Mutating a nanobody against a Parvarchaeum MIP18 family-like protein

The target is the MIP18 family-like domain-containing protein from Parvarchaeum: MEIKVKEEDVIKGLKQCYDPEIPANIYDLGLVYKIEINGTEVNIVMTLTSPFCPVTDYLVEDIRGKVMDFSGATKVNIDITFDPPWTKDNMTDEARAELGI

The starting nanobody, numbered sequentially along its chain, is: QVQLQESGGGLVQAGGSLRLSCAASGNSVILLGMGWYRQAPGKEREFVAAIFLSGSANYADSVKGRFTISRDNAKNTVYLQMNSLKPEDTAVYYCASLGGEYWGQGTQVTVSS

This is the structural model for those sequences.
Amino acid sequence: MEIKVKEEDVIKGLKQCYDPEIPANIYDLGLVYKIEINGTEVNIVMTLTSPFCPVTDYLVEDIRGKVMDFSGATKVNIDITFDPPWTKDNMTDEARAELGI
Amino acid sequence: QVQLQESGGGLVQAGGSLRLSCAASGNSVILLGMGWYRQAPGKEREFVAAIFLSGSANYADSVKGRFTISRDNAKNTVYLQMNSLKPEDTAVYYCASLGGEYWGQGTQVTVSS
């Protein structure tokens, strides 16, 4: 039985992961810059709301677990970048709705 | 695996306008964020603008109100409308994926006074 990793399932997993300080999921916050799917391997490039987040490793592991659970990926690689750094202008309309703004 | 191709650069007088295009091609990669950077002679490359699949956009302070980034997701193409151009905007403009993994070859924009 072959598991085919789908973009939509990866995104569902990302939407289950929340920023430690802002009560919105990381996808709708505009933290994710790239998703690459190679078979069952997923590569993600993303940023953080702050470059000094003390729980970065915990967040990365939460993302890895959720993406694997929702998409069936067998390997998830996550690269963190701050070029460009995140700003609130990255947020989607959905994130604004979750925050009531 | 991803190729980015810019077009639309050229010479324009101060106060004029230009529209840059960046076509992305390739497979297996979803570029959620794409943007424009620029590099003037003797200076470091700087961020100009970014746009996401959602339509959310982000701008450097130096171009806010003058430049507008947009994208056509069906064509996988990003546009930069540059209005009220100043000589200080003279640079090579690069299309890039956010995070810096994929870069175009650049298109020259020259703004004469």

All structures and binding outcomes here are computed predictions, and none comes from an assay.

1. If I introduce Gly99Pro into the nanobody's CDR3, does predicted binding go down? No, it holds about steady. The starting design has no reliable placement on the target, while the mutant rests its proline against target Val45 and Thr81. Those contacts bring no clear benefit, so the starting design remains the parent sequence.

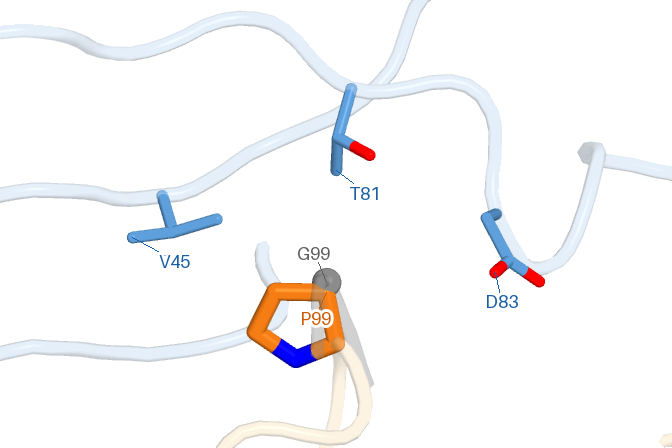
Gly99Pro with target Val45, Thr81 and Asp83, showing the old residue in gray, the new one in orange and the target's residues in blue. In every panel, a dashed line is a polar contact in that particular model; the text goes by what most predictions agree on, which may be fewer bonds.

2. What is the expected affinity change for Leu98Phe in CDR3? A decrease. The mutation trades a branched aliphatic side chain for a larger aromatic ring, but neither version docks convincingly, so contacts cannot explain the loss. Leu98 stays.

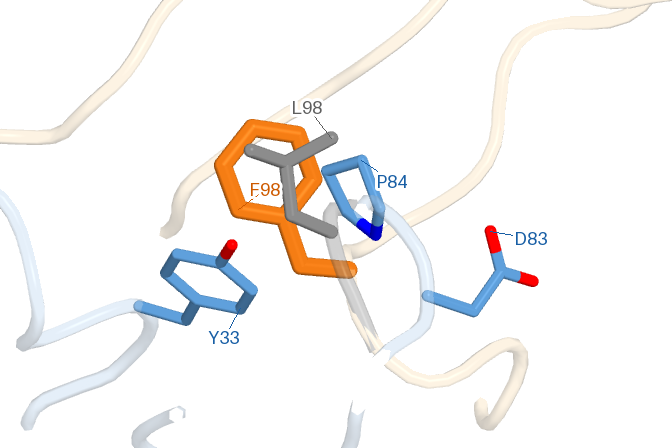
Leu98Phe with target Tyr33, Asp83 and Pro84.

3. Does the Glu101Arg mutant retain less predicted affinity than the parent sequence? Yes, it retains less. This reverses a charge in CDR3, though without a trustworthy complex for either sequence I cannot point to a particular repulsion. Glu101 is kept.

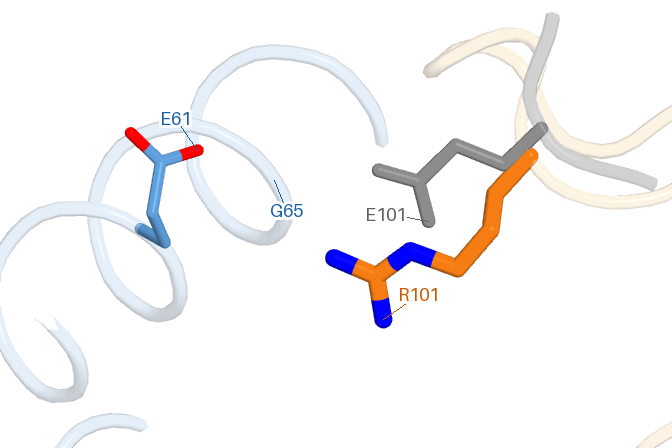
Glu101Arg with target Glu61 and Gly65, the old binder overlaid on the new pose.

4. Is Leu98Ile tolerated without loss of predicted affinity? Yes, with essentially no change. The isoleucine lies against target Tyr33 and Pro84, whose rings are reasonable partners for an aliphatic side chain. With no clear gain, the parent sequence keeps its leucine.

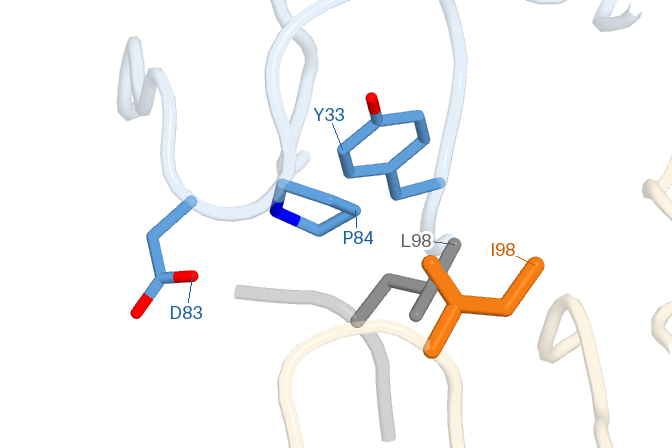
Leu98Ile with target Tyr33, Asp83 and Pro84.

5. If I put Ile30Leu into CDR1, does modelled binding drop? No, it goes up. The nanobody now has a defined placement, with Leu30 grazing target Lys34 and Ile35. Such light contact does little to explain the gain, but this mutant becomes the parent sequence.

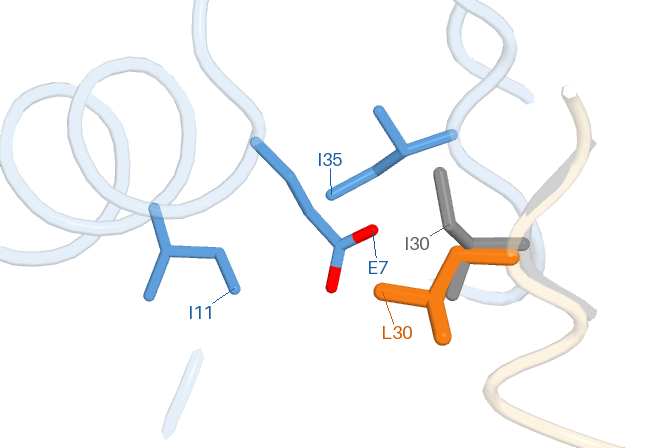
Ile30Leu with target Glu7, Ile11 and Ile35.

6. What does Val29Tyr do to the expected affinity? It lowers it sharply. Val29 in CDR1 only brushes target Ile35 and Glu36, and with tyrosine there the complex is no longer reliably placed. The large ring may be hard to fit beside this target strand. Valine stays.

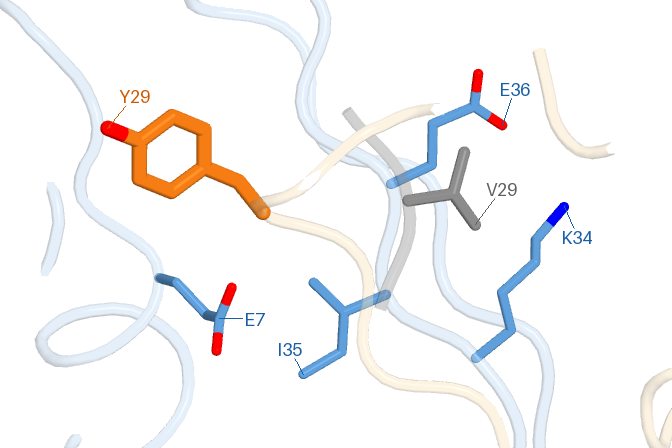
Val29Tyr overlaid on the parent's pose, with target Glu7, Lys34, Ile35 and Glu36.

7. Does the Ser56Ala mutant hold less computed affinity than the parent sequence? No, it holds more. Ser56 in CDR2 skims target residues Asp89 through Thr92, whereas alanine settles against Met91 and Thr92, suggesting that this spot prefers a small nonpolar group to a hydroxyl. Hydrogen bonds also appear from binder Ser28 to target Glu36 and from binder Ser54 to the backbone of target Asn90. Ala56 is carried forward.

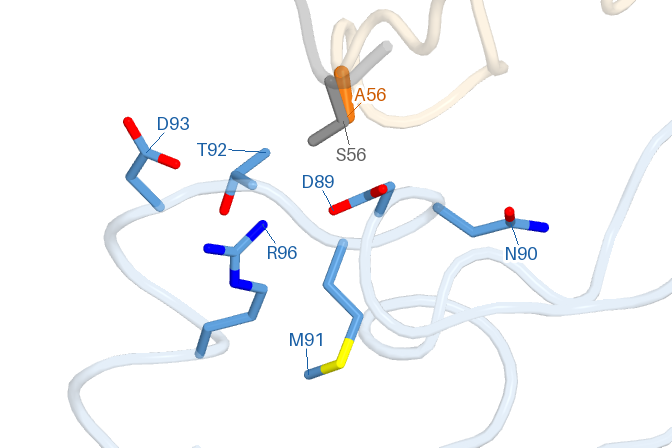
Ser56Ala with target Asp89, Asn90, Met91 and Thr92.

8. Are Val29Arg, Ala56Gln and Asn58Tyr tolerated together without loss of predicted affinity? No, a great deal is lost. In the parent sequence, Val29 contacts target Ile37 and shares a backbone hydrogen bond with it, Ala56 meets target Met91 and Thr92, and Asn58 leans on target Asp89. The mutant has no dependable binding mode. Every replacement is larger, so crowding is plausible, but no single mutation can be blamed. All are dropped.

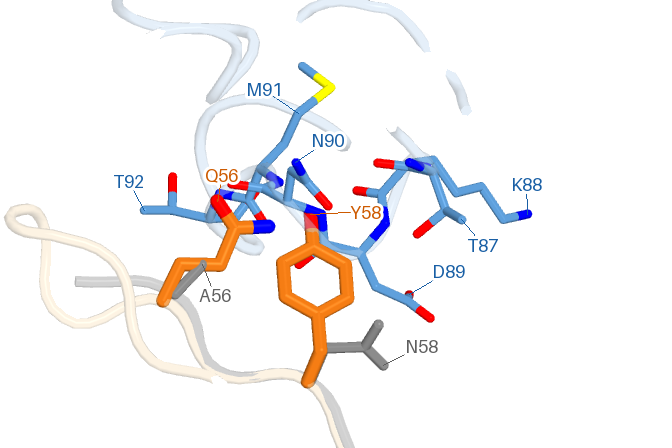
Ala56Gln and Asn58Tyr overlaid on the parent's pose, with target Thr87 through Thr92.

9. If I combine Val29Phe, Leu31Val and Ala56Leu, does predicted binding go down? Yes, steeply, and the docking becomes uncertain. Positions 29 and 56 again receive bulkier side chains, this time hydrophobic ones. The mutant also shortens Leu31, which in the parent sequence touches target Glu7 and Ile35 and pairs its backbone with that of Ile35. Any of these changes could be responsible, and none is kept.

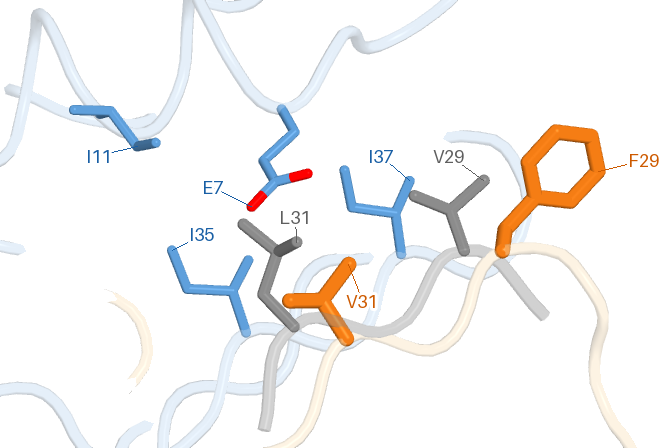
Leu31Val and Val29Phe with target Glu7, Ile11, Ile35 and Ile37.

10. What is the expected affinity change for Ser28Gly, Leu53Lys and Ala57Lys together? An increase. Binder position 28 gives up its hydrogen bond to target Glu36 and takes over from Val29 the backbone bond to target Ile37. Val29 now lies against target Lys34 and Glu36, and binder Leu30 trades target Lys34 for Glu7. Glycine's flexibility may let CDR1 shift along the strand, although its effect is not isolated. In CDR2, Leu53 had contacted target Val32 through Ile35, while Lys53 just reaches target Glu7. Position 57 grazes target Asp89 before and after. All three mutations enter the parent sequence.

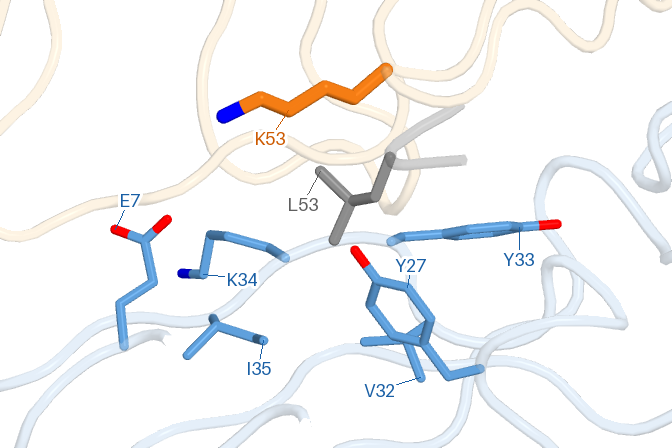
Leu53Lys with target Glu7, Tyr27 and Val32 through Ile35.

11. Does a mutant with Leu30Ile, Leu32Ile and Gly100Leu retain less predicted affinity than the parent sequence? No, it holds more. Position 30, back to its original isoleucine, keeps its contacts with target Glu7 and Ile35 and its backbone bond to Ile35, so leucine is not essential in this setting. Ile32 loses target Tyr27 but keeps Val32, Tyr33 and Ile35, including the backbone bond to Tyr33. Leu100 reaches target Asp83, where glycine had no consistent contact. That added surface may help, as may the strand-forming preference of isoleucine, but the effects cannot be separated. All three are adopted.

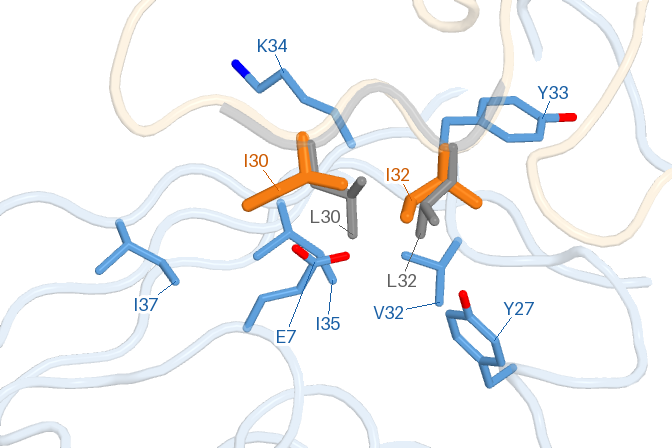
Leu32Ile and Leu30Ile with target Glu7, Tyr27, Val32 through Ile35, and Ile37.

12. Can the nanobody take Phe52Pro, Ala56Ser and Leu100Gly without losing modelled affinity? No, the loss is large. In the parent sequence, Phe52 sits against target Gly30, Tyr33 and Asn90, Ala56 against target Asn90 through Thr92, and Leu100 against target Asp83. The mutant finds no convincing placement. It sheds nonpolar surface, and proline may also distort CDR2, but the individual costs are unknown. The parent sequence stands.

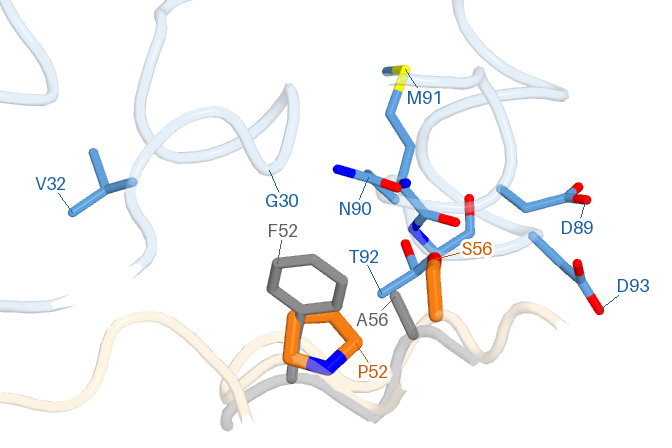
Phe52Pro and Ala56Ser overlaid on the parent's pose, with target Gly30, Val32 and Asp89 through Asp93.

13. If I introduce Leu31Ile, Phe52Leu and Ala56Ser, does computed binding fall? Yes, a long way. Leu31 had rested on target Lys34, while Ile31 only brushes target Tyr33. Leu52 keeps the same partners as phenylalanine. Ser56 hydrogen bonds to the backbones of target Asn90 and Met91 but loses the packing against Met91 and Thr92, and binder Asn58 swaps its contact with target Asp89 for a hydrogen bond to Asn90. The new hydrogen bonds apparently do not repay what the combination gives up, and it is discarded.

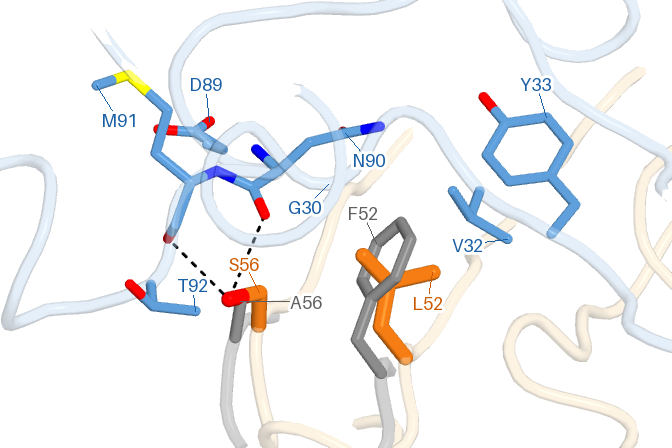
Ala56Ser and Phe52Leu with target Gly30, Val32, Tyr33 and Asp89 through Thr92.

14. What affinity change is expected from Gly99Tyr? A large decrease. Tyrosine gains contact with target Tyr33 and Val45, but glycine's backbone hydrogen bond to target Asp83 disappears. Binder Leu100 also leaves Asp83, and Ala56 loses target Asn90. A large side chain probably pushes CDR3 out of position. Proline was neutral here earlier, perhaps because that parent sequence had no settled interface to disturb. Gly99 stays.

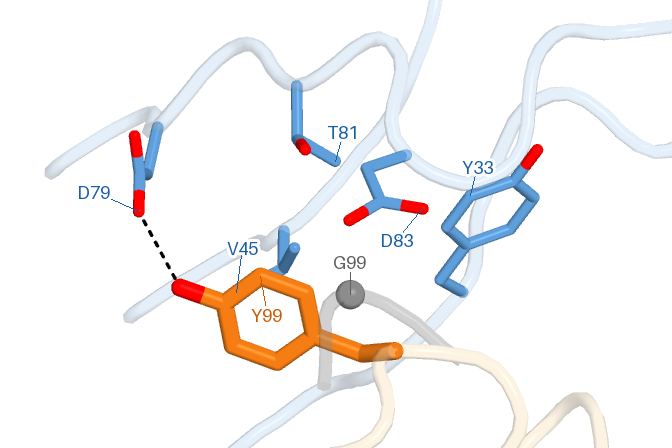
Gly99Tyr with target Tyr33, Val45, Asp79, Thr81 and Asp83.

15. Does a mutant with Ile30Val, Gly99Asn and Tyr102Asp retain less predicted affinity than the parent sequence? Yes, far less, and its placement is unreliable. Ile30 and Gly99 had made backbone bonds to target Ile35 and Asp83, respectively, while Tyr102 lightly touched target Lys34 and Glu36. Disturbing either bond could hurt, as could bringing an acid near Glu36. None of these mutations is carried forward.

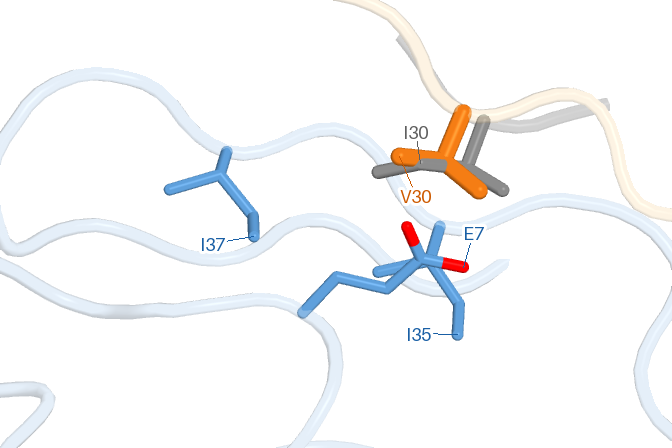
Ile30Val with target Glu7, Ile35 and Ile37.

16. Is Gly28Asp tolerated without loss of predicted affinity? No, it causes a drop. The backbone hydrogen bond to target Ile37 survives, so the contacts do not explain the result. Reduced flexibility or a negative charge near target Glu36 might contribute. Gly28 is kept.

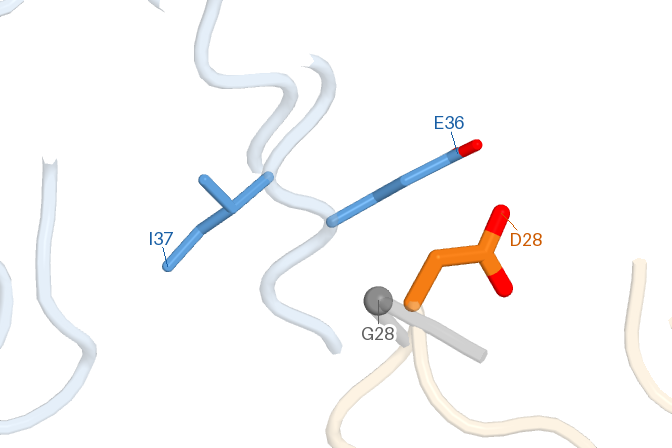
Gly28Asp with target Glu36 and Ile37.

The best design is mutant 11, which differs from the start by Ser28Gly, Leu32Ile, Leu53Lys, Ser56Ala, Ala57Lys and Gly100Leu. It is predicted to bind far better than the starting nanobody, with moderate confidence in the modelled interface.

Its sequence is: QVQLQESGGGLVQAGGSLRLSCAASGNGVILIGMGWYRQAPGKEREFVAAIFKSGAKNYADSVKGRFTISRDNAKNTVYLQMNSLKPEDTAVYYCASLGLEYWGQGTQVTVSS

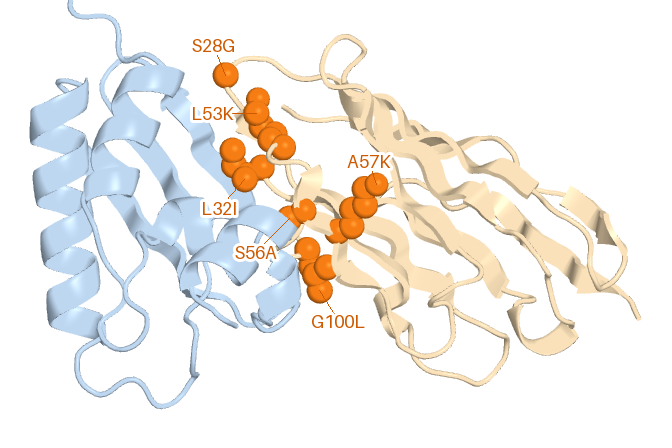
The whole final complex, with the target in pale blue, the binder in pale orange and the side chains that differ from the start as orange spheres.

For this target, the predictions favor a CDR1 that pairs with the strand running from target Tyr33 to Ile37, using backbone hydrogen bonds from binder Gly28, Ile30, Ile32 and Gly33. Glycine suits position 28, a compact valine suits 29, and leucine or isoleucine supplies the packing at 30 and 32, with leucine retained at 31.

In CDR2, they favor a small, nonpolar Ala56 against target Asn90 through Thr92. The best design also keeps aromatic Phe52 beside target Tyr33 and forms a salt bridge from Lys53 to target Glu7, though neither position is tested alone. In CDR3, they favor an aliphatic residue at 98 against target Tyr33 and Pro84, Gly99 and Leu100 at target Asp83, and Glu101, which forms a salt bridge with target Lys34 despite the nearby like charge of target Glu36.

The predictions argue against large aromatic rings at binder positions 29, 98 and 99, aspartate at 28, arginine at 101 and serine at 56. Larger residues at 56 also look risky, though that evidence comes only from combined mutations.